The starting design is a nanobody (VHH) set against a bacterial DUF2007 domain-containing protein. Every structure and binding outcome described here is computed, not measured.

Target sequence: MDEKLVTISTHGTIMDAEIEKSLLESEGIEGFIRNLFANALYPGLLGEVELQVREEDVEKALVALGR

Starting nanobody, numbered sequentially along the chain: QVQLVESGGGLVQAGGSLRLSCAASGRTSILIYVGWFRQAPGKEREIVGAINLRDGSTYYADSVRGRVTISRDYAQNTVYLQMNSLKPEDTAVYYCAAGPANVSPSGLRERHFYYWGQGTQVTVSS

Computed backbone of the complex, before any changes:
């Protein structure tokens, strides 16, 4: 079953995205970094680093991030 | 919880103009982008354009560039899509959508928009 992923934030570096992902996971929310592997190989080519969550987690994720 | 309500759709003659409105309510402070999408019969939904609510910058798809303008009111709770020089191929259901991620305008894709209105029909007759 393919669930829709929604981008909730963008970051200039993979490190910053991973930090925010770790915060979500500490709250029980699974985070996904879009194109992590491609961005590591071709920095800047694919745009900003995006942190995503499942559609049903968007509201919880925003609250967990203080938004 | 964010709710989006479109209005202003209807029937218009080719060459005419129409302004759509998107009224946002609820927890609107989390929104970074409001965009307009459209879906014609038998086609995939496509972005028309968007506005960044923090800095006012806009993006327009090539298919409508030069014919549409996106603007917002002073309270930034309503976003408008002004469409000019309408063609029959502009016939579609138009959706207002909004999202929380601050993405560069040229990188906007449907995955960046979480909140969606119900859509308003625009029909352009020849």

The binder's CDR3 lies along the target strand from V6 to T10. Binder R111 makes a backbone hydrogen bond with target T7 and a salt bridge with target E50, while binder Y114 and Y115 reach a neighboring helix. CDR1 meets E59 on that helix and the target's last residue, R67.

## H112->N and Y114->R

This variant is predicted to bind more loosely than the baseline, which for now is the starting design. Binder H112 rests against target T7 and E50, hydrogen-bonding to the latter, and Y114 covers target V6, E55 and V58. With both rings replaced, the binder cannot be placed reliably, and either change could be responsible.

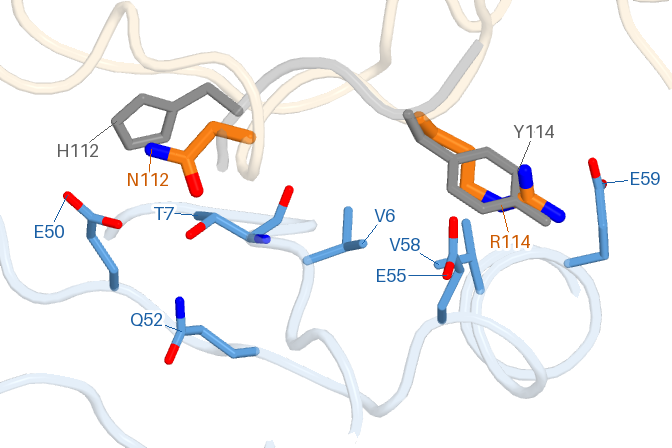
H112->N and Y114->R laid onto the earlier design's pose near target T7, E50 and V58, with old side chains gray, new ones orange and target residues blue. Each close-up shows one of several predicted models, with close polar atoms joined by dashes; the discussion ignores those that don't recur across predictions.

## A101->V

Predicted affinity falls with A101->V. The binder's alanine nestles against target T7, I8 and S9, whereas the valine variant has no dependable placement. A branched side chain may be too bulky this close to the strand.

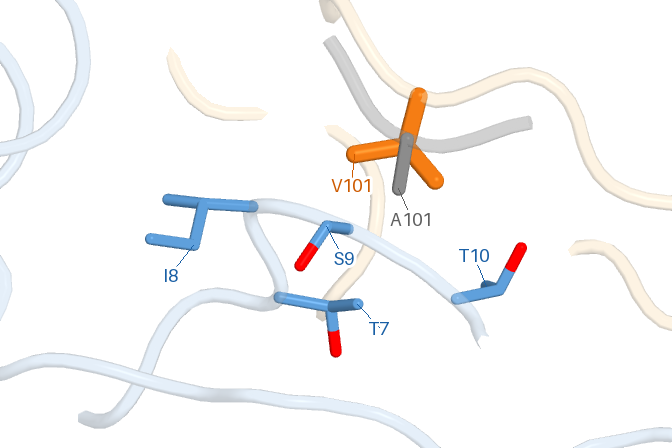
A101->V beside target T7, I8 and S9.

## A101->V and S104->D

After these replacements, the binder is expected to lose much of its affinity, and its position is uncertain. Binder S104 hydrogen-bonds to target E48, so aspartate could add charge repulsion to the valine's crowding.

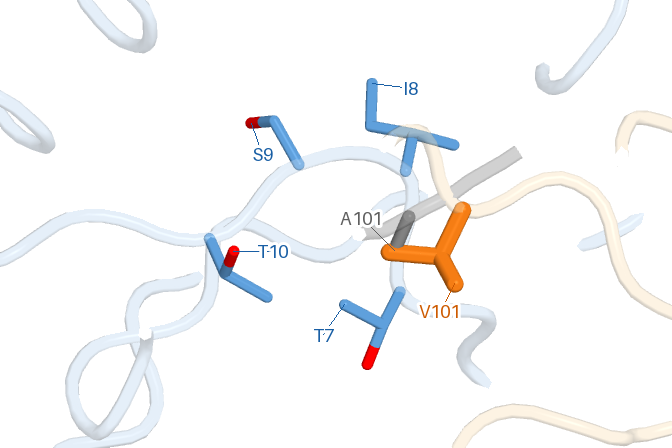
A101->V along target T7 to T10.

## I30->A and I32->D

This CDR1 pair probably binds more loosely than the baseline in the model. Binder I30 makes a backbone hydrogen bond to target R67, which I32 only grazes. Aspartate might seem a natural partner for arginine, but no trustworthy complex emerges. Losing both hydrophobic side chains may unsettle the loop.

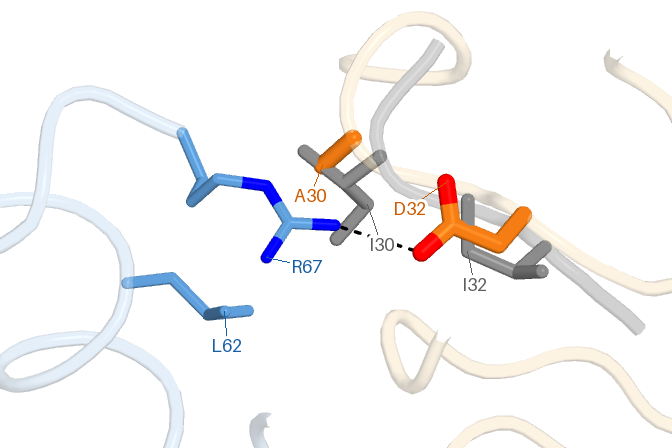
I30->A and I32->D near target L62 and R67.

## A101->G and Y114->T

Computed affinity drops sharply for this pair, and the binding geometry is unresolved. Glycine removes the methyl group facing target T7 to S9 and makes the loop more flexible. Threonine swaps the ring over target V6, E55 and V58 for a branched, polar group. Their effects cannot be separated.

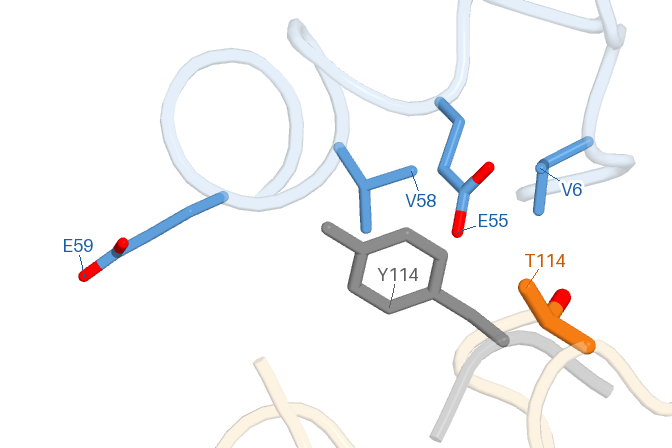
Y114->T near target V6, E55 and V58.

## D55->S and G107->R

With these replacements, the binder shows a predicted gain in affinity and becomes the new baseline. Binder position 55 has no lasting target contact before or after. R107 brushes target E48, which the glycine did not. Elsewhere, binder Q1 gains a backbone hydrogen bond to target E59, while R27 loses its salt bridge there. Both replacements make the binder more positive, which may suit this glutamate-rich surface.

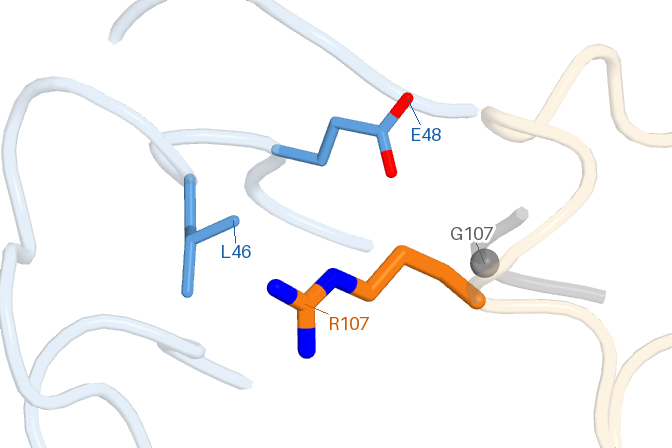
G107->R near target L46 and E48.

## R27->P and Y115->F

This variant is modelled as far looser than the baseline, with no convincing placement. Binder R27 hydrogen-bonds to the backbone of target R67, and Y115 both leans on and hydrogen-bonds to target E59. Neither new side chain can donate those bonds, and proline also constrains CDR1.

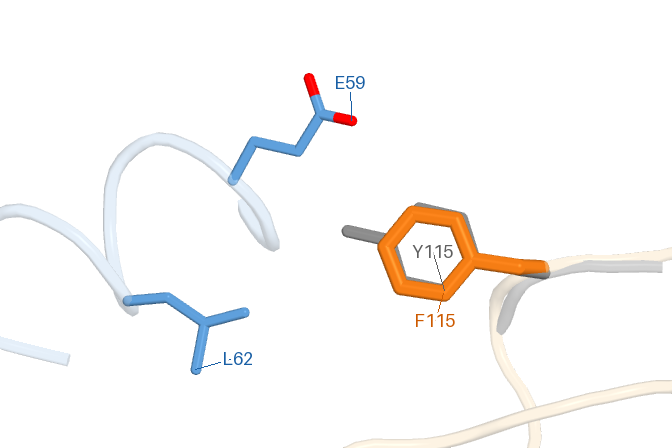
Y115->F beside target E59 and L62.

## R27->L and I32->V

Predicted affinity declines with this pair. Binder R27 and I32 both reach target R67, but neither replacement keeps a lasting target contact. Binder I30 now rests against target L62 and R67, and Y114 against E59. However, backbone hydrogen bonds disappear from binder I30 and P100 to R67, and from Q1 to E59. The added packing apparently does not compensate.

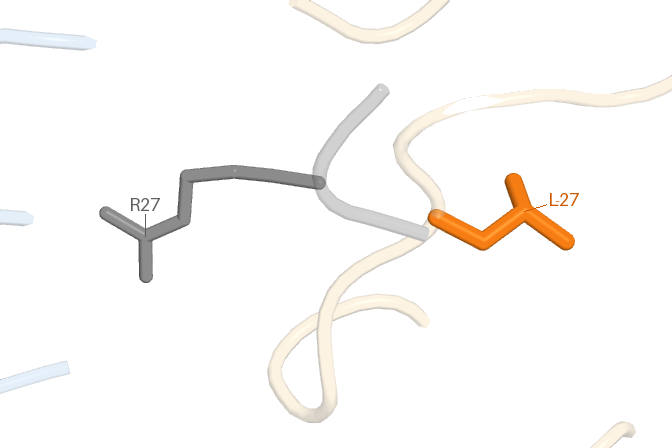
R27->L, with the old binder laid onto the new pose.

## P100->Y and S104->H

After these replacements, a large loss in affinity is expected, and the complex cannot be modelled with confidence. Binder P100 sits against target I8 and L62 and makes a backbone hydrogen bond to R67. Tyrosine is much larger and gives up proline's rigidity, while histidine may disturb the hydrogen bonds between binder S104 and target E48.

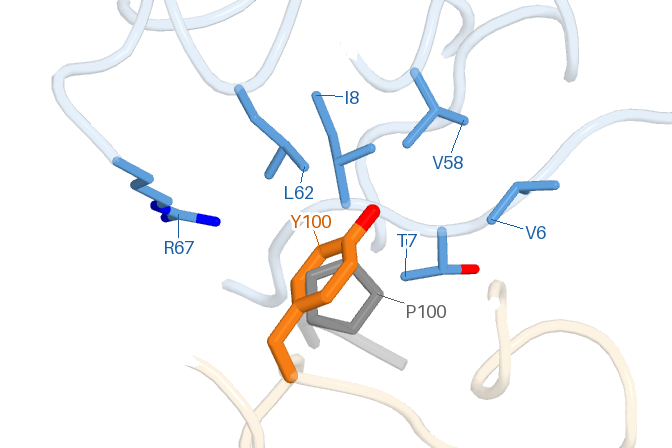
P100->Y near target I8, L62 and R67.

## A101->V and S104->D on the updated baseline

This pair is predicted to be much looser than the baseline carrying S55 and R107. Binder V101 keeps target T7 and I8 but loses S9, and D104 disengages from target E48. Binder P100 leaves target I8, and both it and I30 lose their backbone bonds to R67. The valine may be pushing the loop out of its seat.

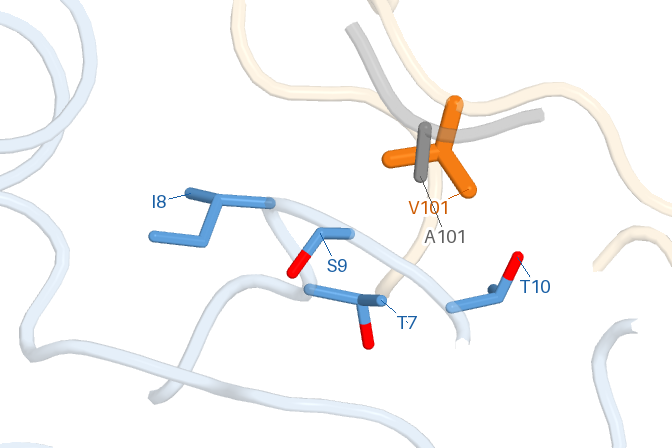
A101->V against target T7 to T10.

## A101->V on the updated baseline

Computed affinity falls steeply with A101->V alone. The alanine's fit against target T7, I8 and S9 gives way to an uncertain placement. Valine is therefore enough for a large predicted loss, without aspartate at binder position 104.

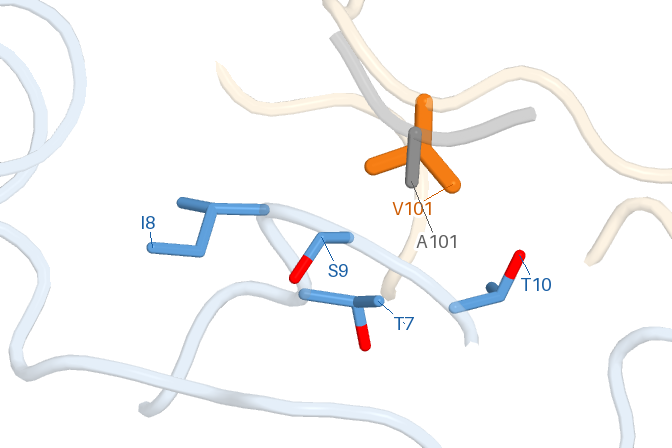
A101->V next to target T7, I8 and S9.

## F113->M

After F113->M, the binder is predicted to hold about level with the baseline, which stays unchanged. The phenylalanine has no lasting target contact, and methionine only skims target V6. Binder Y114 gains packing against target E59 as Y115 loses it, and I30 drops its backbone bond to R67. These shifts seem to balance.

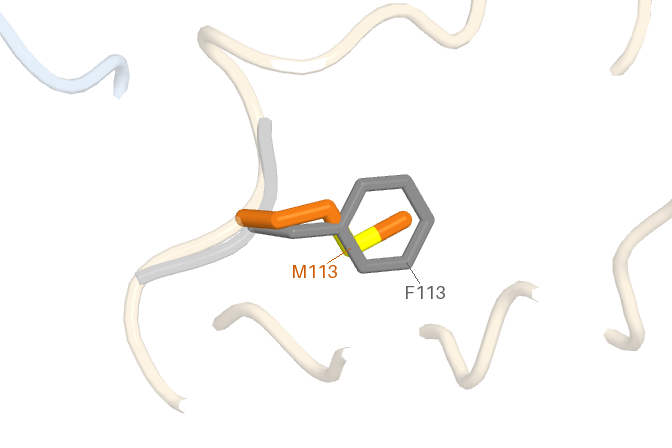
F113->M in the binder's CDR3.

## I30->V and R109->K

This variant probably binds more tightly in the model and becomes the baseline. Binder V30 keeps the backbone hydrogen bond to target R67 and adds hydrophobic contact with L62, perhaps because the shorter side chain settles closer. Binder position 109 stays clear of the target with either residue. The contacts point toward valine, but lysine could also contribute.

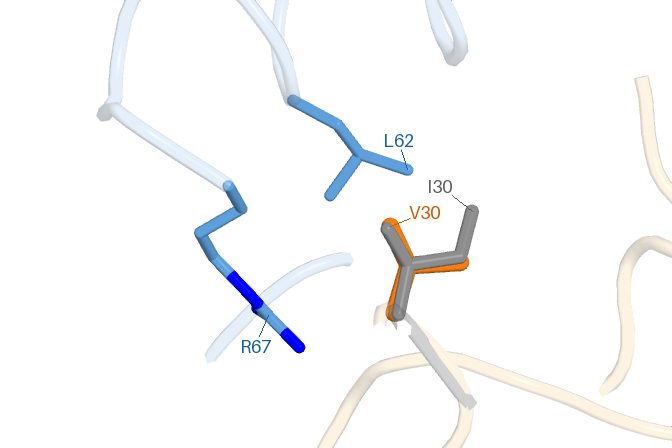
I30->V beside target L62 and R67.

## I32->K and Y114->F

Predicted affinity goes down with this pair. Binder F114 covers target V6, E55 and V58 just as tyrosine does. K32, however, loses isoleucine's light touch on target R67. Binder V30 and P100 lose their backbone bonds to that residue, and A101 slips off target S9. A positive charge near R67 is a plausible cause, though it is not tested alone.

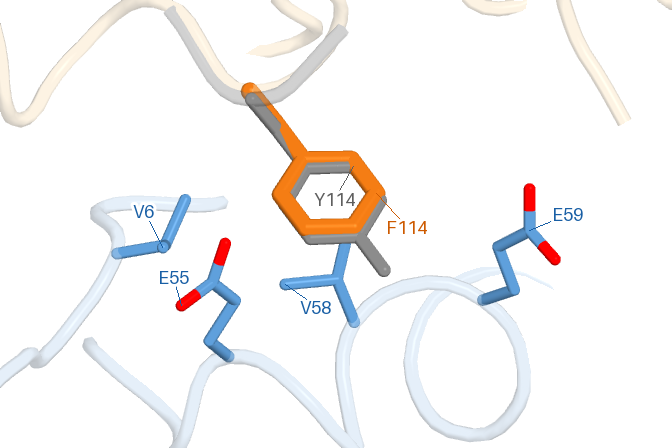
Y114->F near target V6, E55 and V58.

## Y114->A

After Y114->A, the binder gains predicted affinity, and the replacement is carried forward. Of the tyrosine's partners, target V6, E55 and V58, alanine keeps only V58. The contacts do not explain the gain, though a small side chain may let the loop sit more comfortably. The earlier losses involving binder position 114 each included another replacement, so they never showed that tyrosine was needed.

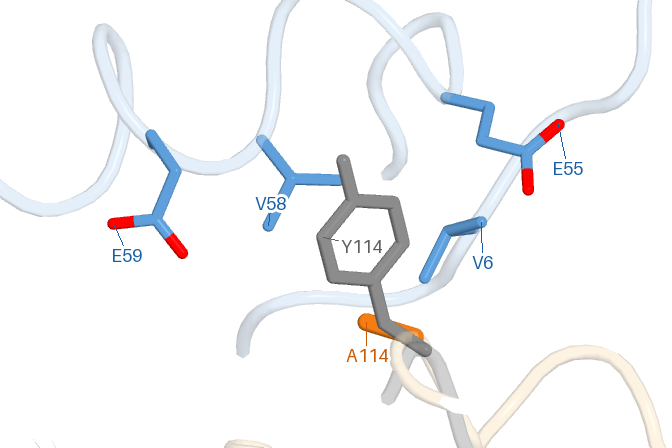
Y114->A near target V6, E55 and V58.

## F113->Y

This variant is expected to be looser than the baseline. In this background, both phenylalanine and tyrosine at binder position 113 make only glancing contact with target V6. The contacts leave the cost of the added hydroxyl unexplained.

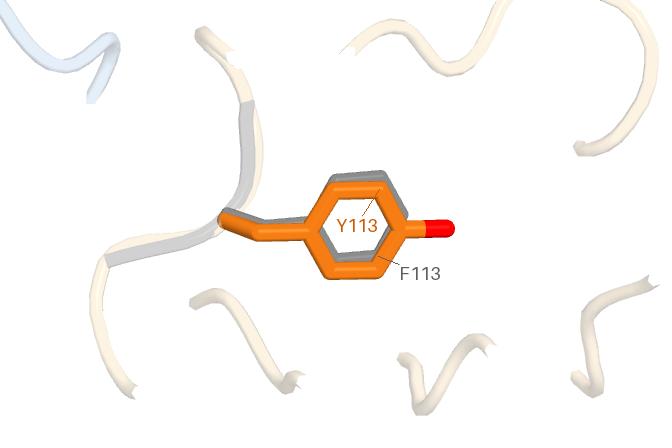
F113->Y in the binder's CDR3.

## What the target wants

The best design carries I30->V, D55->S, G107->R, R109->K and Y114->A. It is predicted to bind far better than the start, with a confidently modelled interface.

Final sequence: QVQLVESGGGLVQAGGSLRLSCAASGRTSVLIYVGWFRQAPGKEREIVGAINLRSGSTYYADSVRGRVTISRDYAQNTVYLQMNSLKPEDTAVYYCAAGPANVSPSRLKERHFAYWGQGTQVTVSS

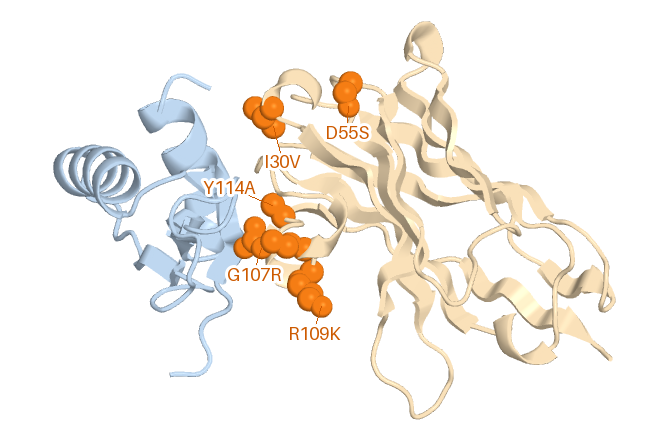
The final complex, with the target pale blue, the binder pale orange and side chains that differ from the start as orange spheres.

The predictions favor a compact CDR3 against the target strand: binder P100 beside target I8 and L62, A101 against T7 to S9, and backbone hydrogen bonds from binder N102 to T10 and R111 to T7. Target glutamates take positive or hydrogen-bonding partners, with binder R111 and H112 at E50, and Y115 and R27 at E59. The R27 salt bridge is present again in the final design.

Target R67 anchors hydrogen bonds from binder R27, V30 and P100, and several variants predicted to be weaker lose bonds here. Small hydrophobic side chains suit the helix, with binder V30 on target L62 and A114 on V58.

The clearest predicted liabilities are valine at binder position 101 and tyrosine at 113. Replacing binder R27, I32, P100, S104, H112 or Y115 also looks risky, although each was changed only alongside another residue.